# Editing a helical minibinder against a streptococcal DUF3168 protein

The target, a DUF3168 domain-containing protein from Streptococcus: MKEVIKAILEKLQSVVPESYYMSNNSPSVTYPYLVFSLDTESISWETDGSYLDIEIYNNKGTNHEEIETTVDAIKLALKHYTVMLDSCFLRVRFEGAGNTLPDSDSLQRRSMRFYLKIDWRN

The starting minibinder, 77 residues long: SIEKYFRNVRLLRKILAGLDPDDPEYEAFLEDLMRAAEKQLAMLEREGMAGSEPYRQFRALYREAKRKLDAYRRENQ

A model of the two together, with the target as the first chain:
């Protein structure tokens, strides 16, 4: 899983430099940023499936242009992404996107879900 | 090194052999394997290994996946 997390992190950082696994623990927050998590299940002996959940944050209030552009860029980068890693072959599928109500008028939040197929080497 | 390419083609062949034609994602997975083979071929070409055994095996993998994809699309047009 460490290699898969690193691959996803690096791919997401190519789109949103402030990409973090599980939490953004930076001493000061830079927008836009995202946080991702994995929820992995075994499909067979050597194949795992994982939901990739992404939460995207920005601070442009009622101007949604930038956060929607960010969502579109993430979707384009990931929806057909495949990579041969040292330990596995990784395939990504887009599952969906949604809006999350922000805690305040200045903050913005979006959610995205992808499905990962992970074929481990013997 | 050449050994990594042999491991990669072995893994992709195993995946291709295990694809279920009744899987709703079957077409997309065949496309994934074709793209993966193309990337490996391009890497082998950049390393001057276009005459190598792994190169021939990735070409064969690509052609097999393409034949299956073409057959699937004919049956589901």
């Amino acid at each position: 899983m460490k290699e898969v997390i690193k691959a996803i992190l690096e791919k997401l950082q190519s789109v949103v430099p402030e990409s973090y696994y599980m939490s953004n623990n930076s001493p000061s927050v830079t927008y836009p940023y995202l946080v991702f998590s994995l929820d992995t299940e075994s499909i067979s002996w050597e194949t795992d499936g994982s939901y990739l959940d992404i939460e995207i944050y920005n601070n442009k209030g009622t101007n949604h242009e930038e956060i929607e552009t960010t969502v579109d860029a993430i979707k384009l980068a990931l929806k057909h992404y495949t990579v041969m890693l040292d330990s596995c072959f990784l395939r990504v599928r887009f599952e969906g996107a949604g809006n999350t109500l922000p805690d305040s008028d200045s903050l913005q939040r979006r959610s995205m879900r992808f499905y990962l197929k992970i074929d481990w080497r013997n | 090194s050449i050994e990594k390419y042999f491991r990669n083609v072995r893994l992709l062949r195993k995946i291709l052999a295990g694809l279920d034609p009744d899987d709703p994602e079957y077409e997309a997975f065949l496309e994934d394997l074709m793209r993966a083979a193309e990337k490996q071929l391009a890497m082998l070409e950049r390393e001057g290994m276009a005459g190598s055994e792994p190169y021939r095996q990735f070409r064969a993998l690509y052609r097999e996946a393409k034949r299956k994809l073409d057959a699937y699309r004919r049956e589901n047009q």

The site lay across the target's strands and adjoining loops. Target M84 and F89 formed a hydrophobic patch, with a basic cluster of R91, R93 and K117 on the strands nearby and E46, D86 and R121 in the loops. Binder helix 1 covered the patch and reached the loops, while helix 2 faced the basic cluster and target T82.

All structures and binding effects described here are model predictions, not experimental findings.

## Step 1: R7S

Binder R7, in helix 1, made a backbone hydrogen bond with target R121 but also brought two positive charges together. With serine there, the design ranked higher and became the current lead. S7 kept the backbone bond and added another hydrogen bond to R121, so it probably traded a repulsion for a useful polar contact.

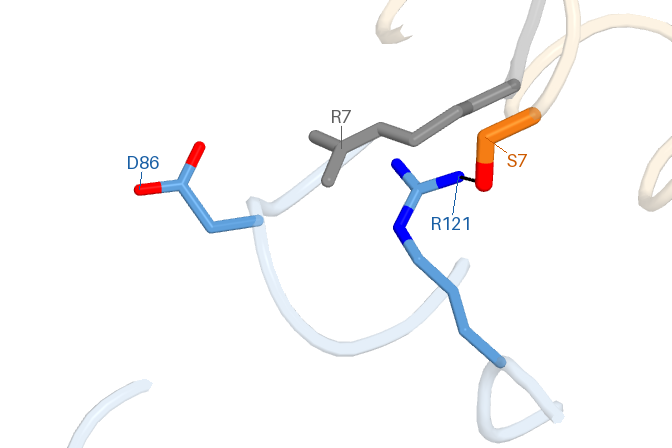
R7S, with the old side chain in gray, the new one in orange, and target D86 and R121 in blue. Throughout, dashed lines are the polar contacts of just the one model drawn; the text counts only contacts that most of the models share.

## Step 2: L11D

Binder L11 rested against target F89, D119 and R121. Aspartate made the design far less likely to bind, by the model, and no reliable complex emerged. I suspect the cost came from losing hydrophobic cover over F89 while putting a carboxylate beside D119.

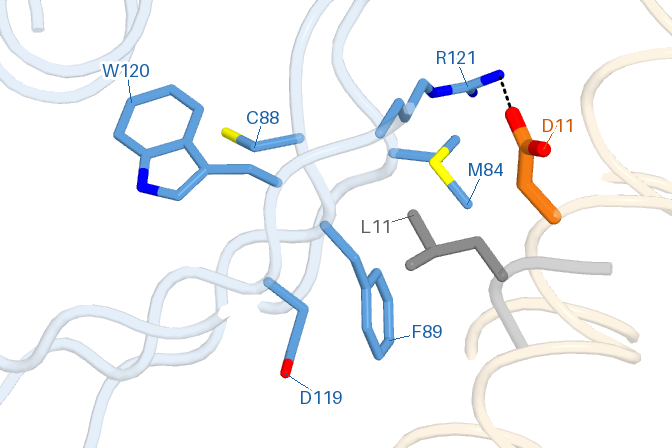
L11D, shown with target residues including F89, D119 and R121.

## Step 3: S7E

The serine hydrogen-bonded to target R121 was exchanged for glutamate. This ranked lower than the current lead. Despite its complementary charge, E7 only grazed R121, and binder K4 now sat close to that arginine. Since serine beat long side chains of either charge, its compact hydrogen-bonding geometry seemed to matter most.

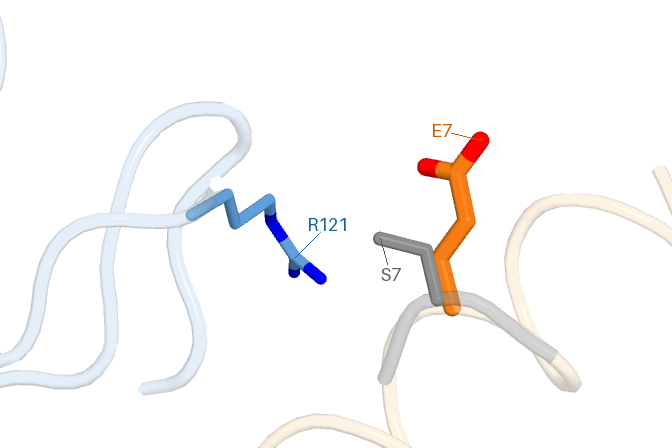
S7E beside target R121.

## Step 4: L12N

Binder L12 lay on the hydrophobic pair of target M84 and F89. Asparagine was expected to reduce affinity sharply, and the binder could not be placed with confidence. The two side chains are similar in size, which points to polarity: an amide gives up water at a cost, and these target side chains offer little in return.

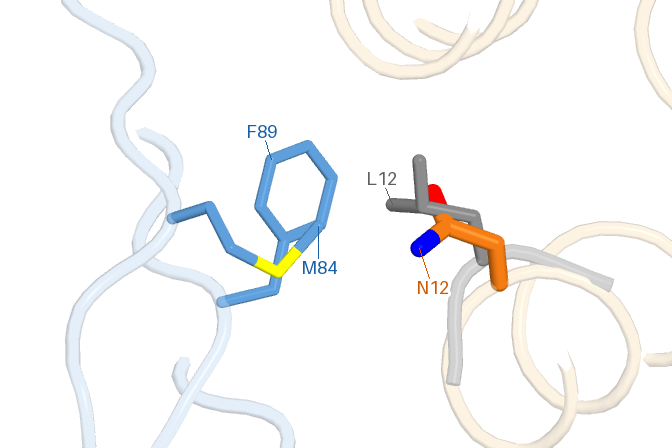
L12N with target M84 and F89.

## Step 5: N8M

Binder N8 leaned on target M84 and hydrogen-bonded to R121. The methionine variant ranked far lower. M8 touched both residues but made no hydrogen bond, and the binder also lost the S7 backbone bond to R121 and the L11 contact with target F89. Asparagine may have helped set the position of helix 1, a role that new contacts elsewhere did not replace.

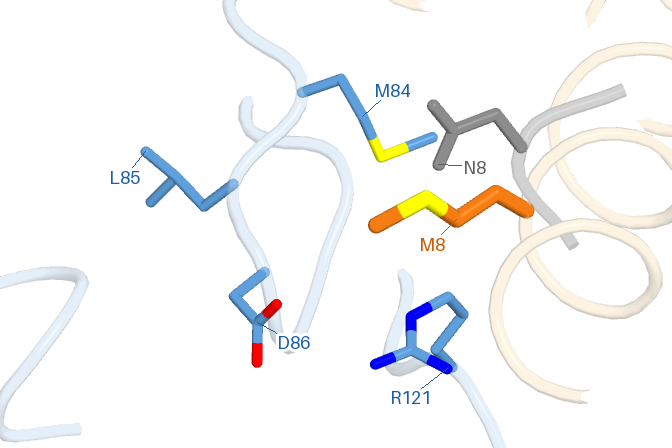
N8M among target M84, L85, D86 and R121.

## Step 6: I15N

Binder I15 sat against target F89 and D119. By the model, asparagine left the design less likely to bind. N15 still met F89 and even formed hydrogen bonds to target R91 and D119. Those bonds presumably failed to repay the cost of burying an amide where isoleucine had supplied a nonpolar surface.

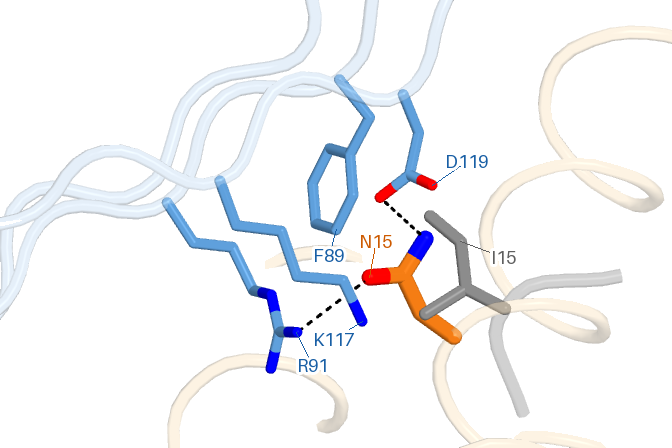
I15N with target F89, R91, K117 and D119.

## Step 7: L11F

Here the leucine contacting target F89, D119 and R121 became phenylalanine. The design ranked far below the current lead. The ring reached further, adding target M84, C88 and W120, but binder S7 lost its backbone bond to R121 and binder F29 left target R93. The extra bulk probably disturbed how both helices sat, so touching more residues did not mean a better fit.

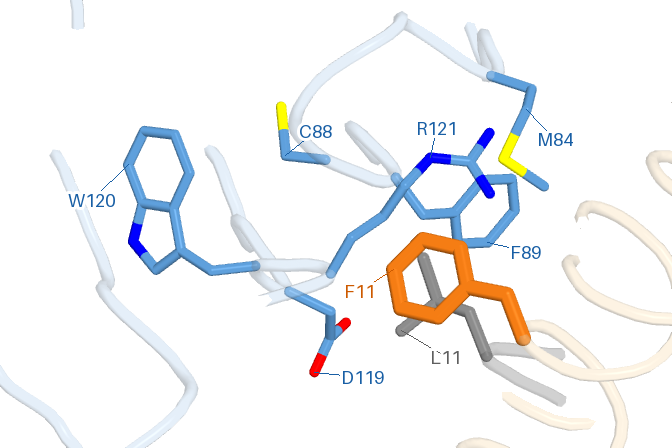
L11F amid target M84, C88, F89, D119, W120 and R121.

## Step 8: S7R+A36G

Binder S7 hydrogen-bonded to target R121, and A36, in helix 2, lay against target F89. Together the edits were expected to reduce affinity greatly. R7 kept only the backbone bond, G36 hardly reached the target, and the salt bridge from binder D32 to target R93 disappeared. Arginine had already ranked below serine, and glycine may have added to the loss by removing a methyl group and loosening the helix.

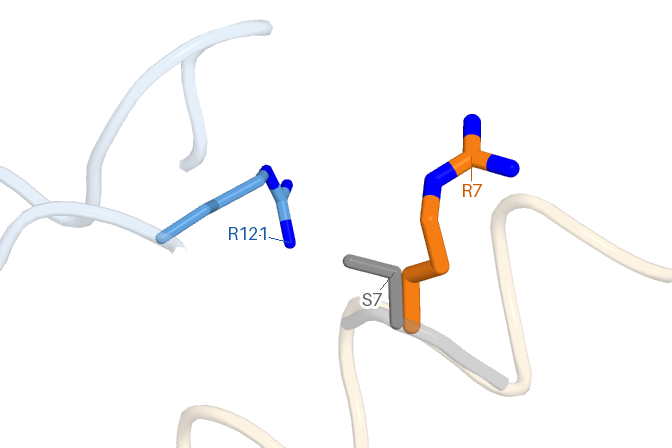
The S7R edit next to target R121.

## Step 9: L11A+R35K

Binder L11 was seated on target F89, D119 and R121, whereas R35 merely brushed target H80. The model found this variant far less likely to bind and gave no dependable placement. The edits were not separated, but the earlier sensitivity of position 11 makes shortening the leucine the likelier cause.

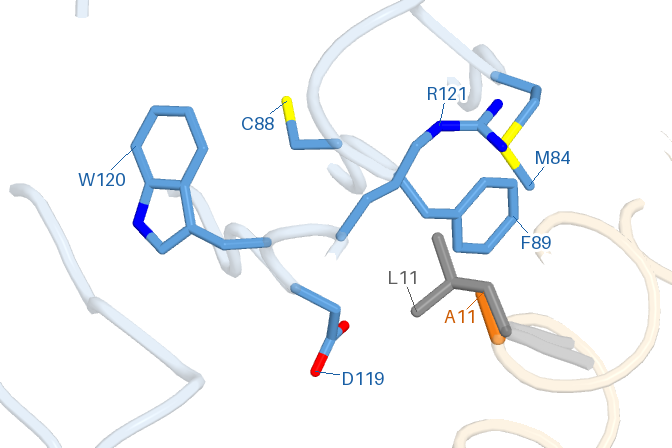
The L11A edit with target residues including M84, F89 and D119.

## Step 10: D32Q

Binder D32 touched target T82 and formed a salt bridge with R93. Glutamine ranked lower. Q32 lay against target T82 and R91, but the neutral amide could not keep the salt bridge, suggesting that negative charge was useful opposite the basic cluster.

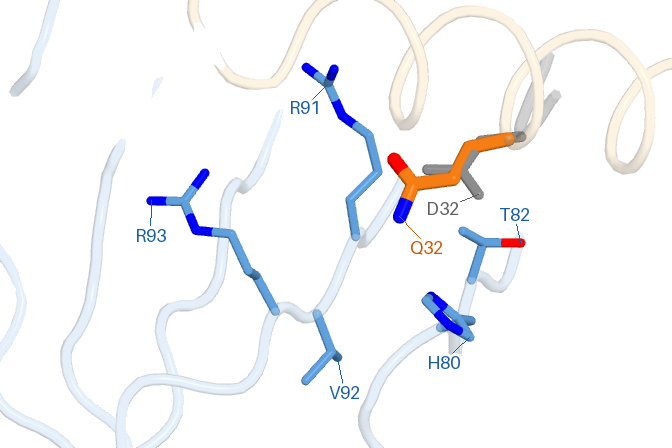
D32Q facing target H80, T82, R91, V92 and R93.

## Step 11: K14R+A28D

Binder K14 formed a salt bridge with target E46, while A28 had only a glancing contact with target R93. The pair was expected to enhance affinity, and both edits joined R7S in the current lead.

R14 kept the bridge, lay along E46 and hydrogen-bonded to the backbone of target W120, as a broad guanidinium group is well suited to do. D28 only skimmed target H80 and R93, though its charge may have suited the area. The contacts point toward R14, but neither edit was tested alone.

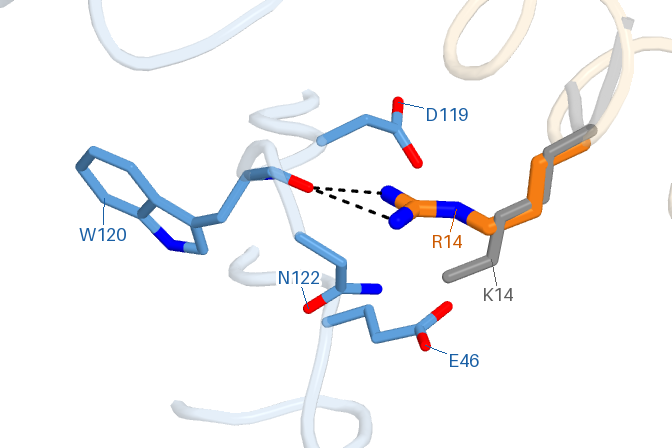
The K14R edit with target E46, D119, W120 and N122.

## Step 12: R14D

Aspartate replaced the arginine that linked target E46 and the W120 backbone. The result ranked far lower, with no trustworthy bound arrangement. A short acidic side chain would be expected to lose those interactions and repel E46, which offers a plausible explanation.

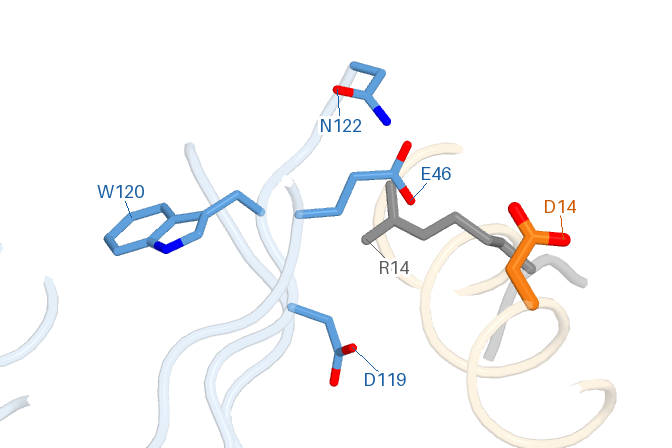
R14D, with the variant laid onto the earlier design's pose, near target E46, D119, W120 and N122.

## Step 13: N8D+I15T

Binder N8 contacted target M84 and hydrogen-bonded to R121, and I15 met target F89 and D119. The double edit was much less likely to bind, by the model. Yet both new residues kept their neighbors, and D8 gained a salt bridge with R121. Binder K4 did come close to that like-charged arginine, but the contacts do not readily explain so large a drop or show which edit caused it.

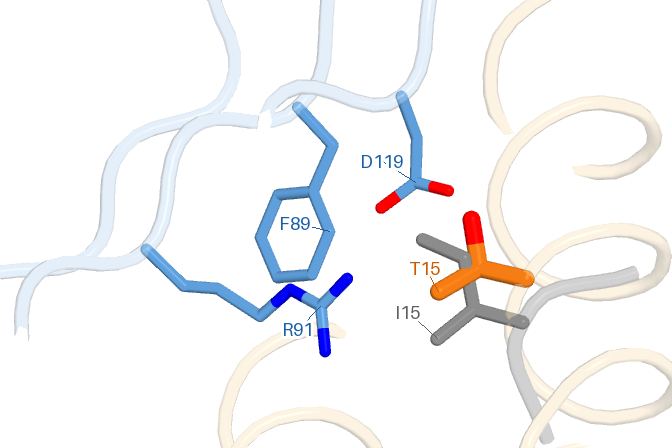
The I15T edit beside target F89, R91 and D119.

## Step 14: E25L

Binder E25, early in helix 2, was salt-bridged to target R93. A large reduction in affinity was predicted for leucine. The binder adopted a different pose, in which L25 lightly touched target M1, K2, I5 and Y21. The glutamate may therefore have helped hold the binder in register with the basic cluster.

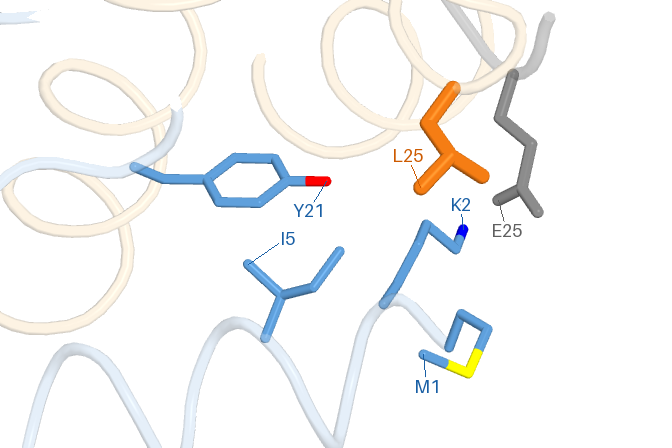
E25L, with the old binder laid onto the new pose, near target M1, K2, I5 and Y21.

## Step 15: L12T+L33V

Binder L12 covered target M84 and F89, and L33 just reached F89. Shortening both gave a design that ranked far lower. T12 retained only a faint contact with M84, V33 had no consistent partner, and binder L11 lost contact with M84. Poorer coverage of the hydrophobic patch is the likely reason, consistent with L12N, although L33V may have contributed.

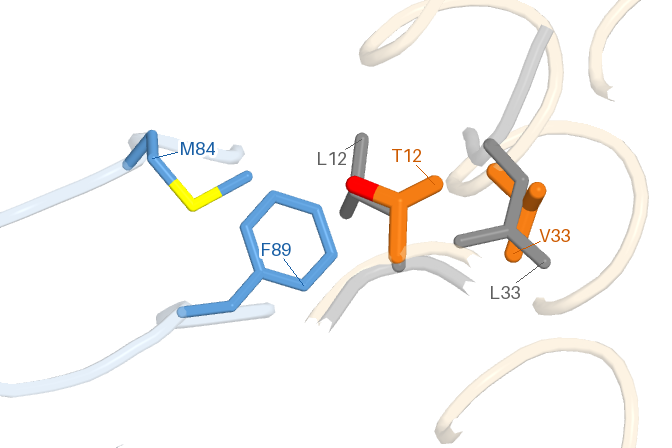
L12T+L33V with target M84 and F89.

## Step 16: R14M

Binder R14, engaged with target E46 and the W120 backbone, became methionine. By the model, binding was far less likely. M14 did little more than brush target N122, and binder L11 came away from target F89 and D119. A long side chain apparently was not enough without positive charge and hydrogen-bond donors.

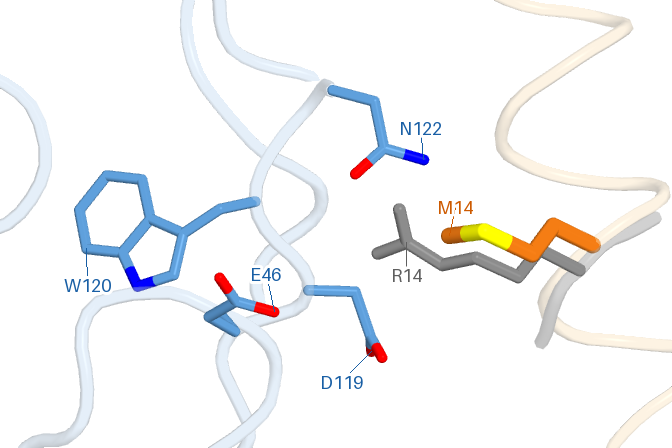
R14M among target E46, D119, W120 and N122.

## Step 17: N8S+R14A

This step changed binder N8, which met target M84 and R121, along with R14, which held target E46 and W120. It was expected to reduce affinity severely, and the model settled on no convincing complex. Both positions had been sensitive to single edits, so weakening the polar contacts on either side of binder L11 and L12 could account for the result.

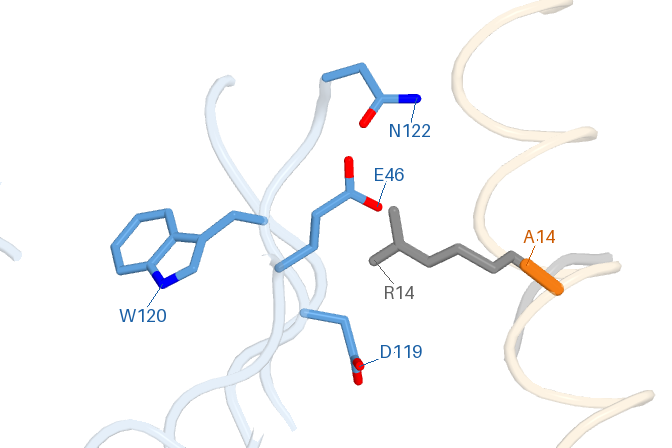
The R14A edit with target E46, D119, W120 and N122.

## Step 18: F29D

The ring of binder F29 lay against target R91 and R93. Aspartate ranked higher and was carried into the current lead. D29 formed salt bridges with target R91, R93 and K117. Binder E25 also gained a bridge to K117 and R14 a hydrogen bond to target N122, although L11 lost target M84. An aromatic ring can lie comfortably on arginines, but this cluster seemed to prefer a countercharge.

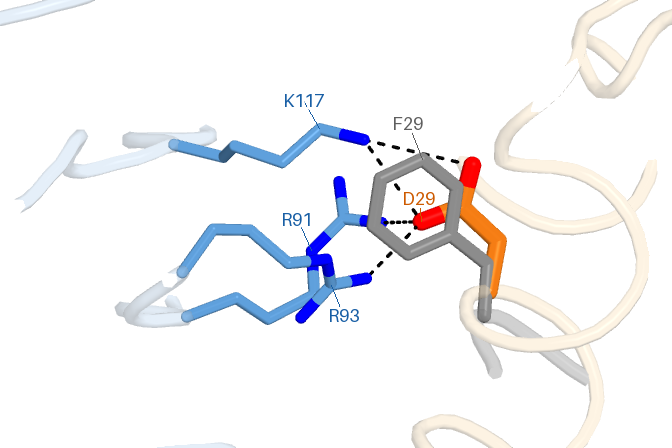
F29D facing target R91, R93 and K117.

## Step 19: D22K

Binder D22, in the loop between helices 1 and 2, had no lasting contact with the target. The lysine variant ranked about the same, and the current lead was kept. K22 found no partner either, which probably explains why reversing the charge mattered so little, even though binder S7 lost its backbone bond to target R121.

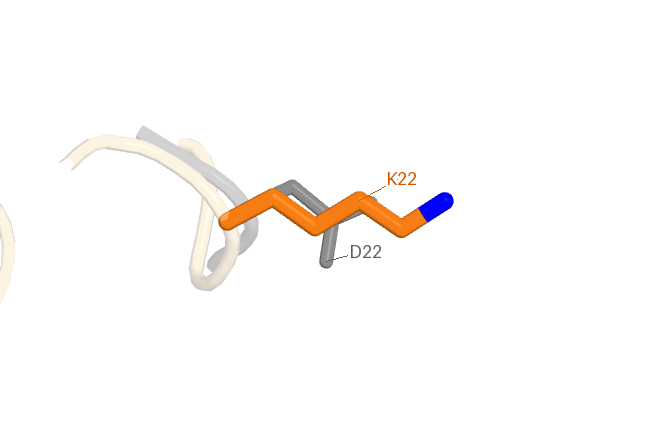
D22K, with no target residue close enough to be drawn.

## What this target wants from a binder

The best design was the one from step 18, carrying R7S+K14R+A28D+F29D. It ranked far higher than the start, and its interface was predicted with confidence.

Its sequence: SIEKYFSNVRLLRRILAGLDPDDPEYEDDLEDLMRAAEKQLAMLEREGMAGSEPYRQFRALYREAKRKLDAYRRENQ

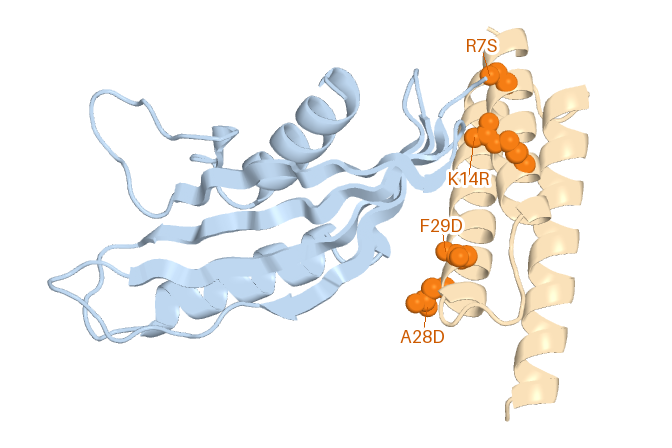
The final complex, with the target in pale blue, the binder in pale orange and the side chains that differ from the start as orange spheres.

The predictions favored a closely fitted aliphatic center over target M84 and F89, built from binder L11, L12 and I15, with A36 alongside. Polar replacements at 11, 12 and 15 all ranked lower. So did a larger ring at 11 and the paired edits that shortened these side chains.

Around that center, the model preferred specific polar partners: serine at binder position 7 and asparagine at 8 to hydrogen-bond with target R121, and arginine at 14 to engage target E46, the W120 backbone and N122. On helix 2 it favored acidic residues at 25, 29 and 32, opposite target R91, R93 and K117.

The changes to avoid, on these predictions, are removing the positive charge at binder position 14, neutralizing 25 or 32, and disturbing the size or hydrophobicity of the center. Charge matching also depended on place: it was rewarded at the basic cluster, whereas designs with an acid at binder position 7 or 8, beside target R121, ranked lower.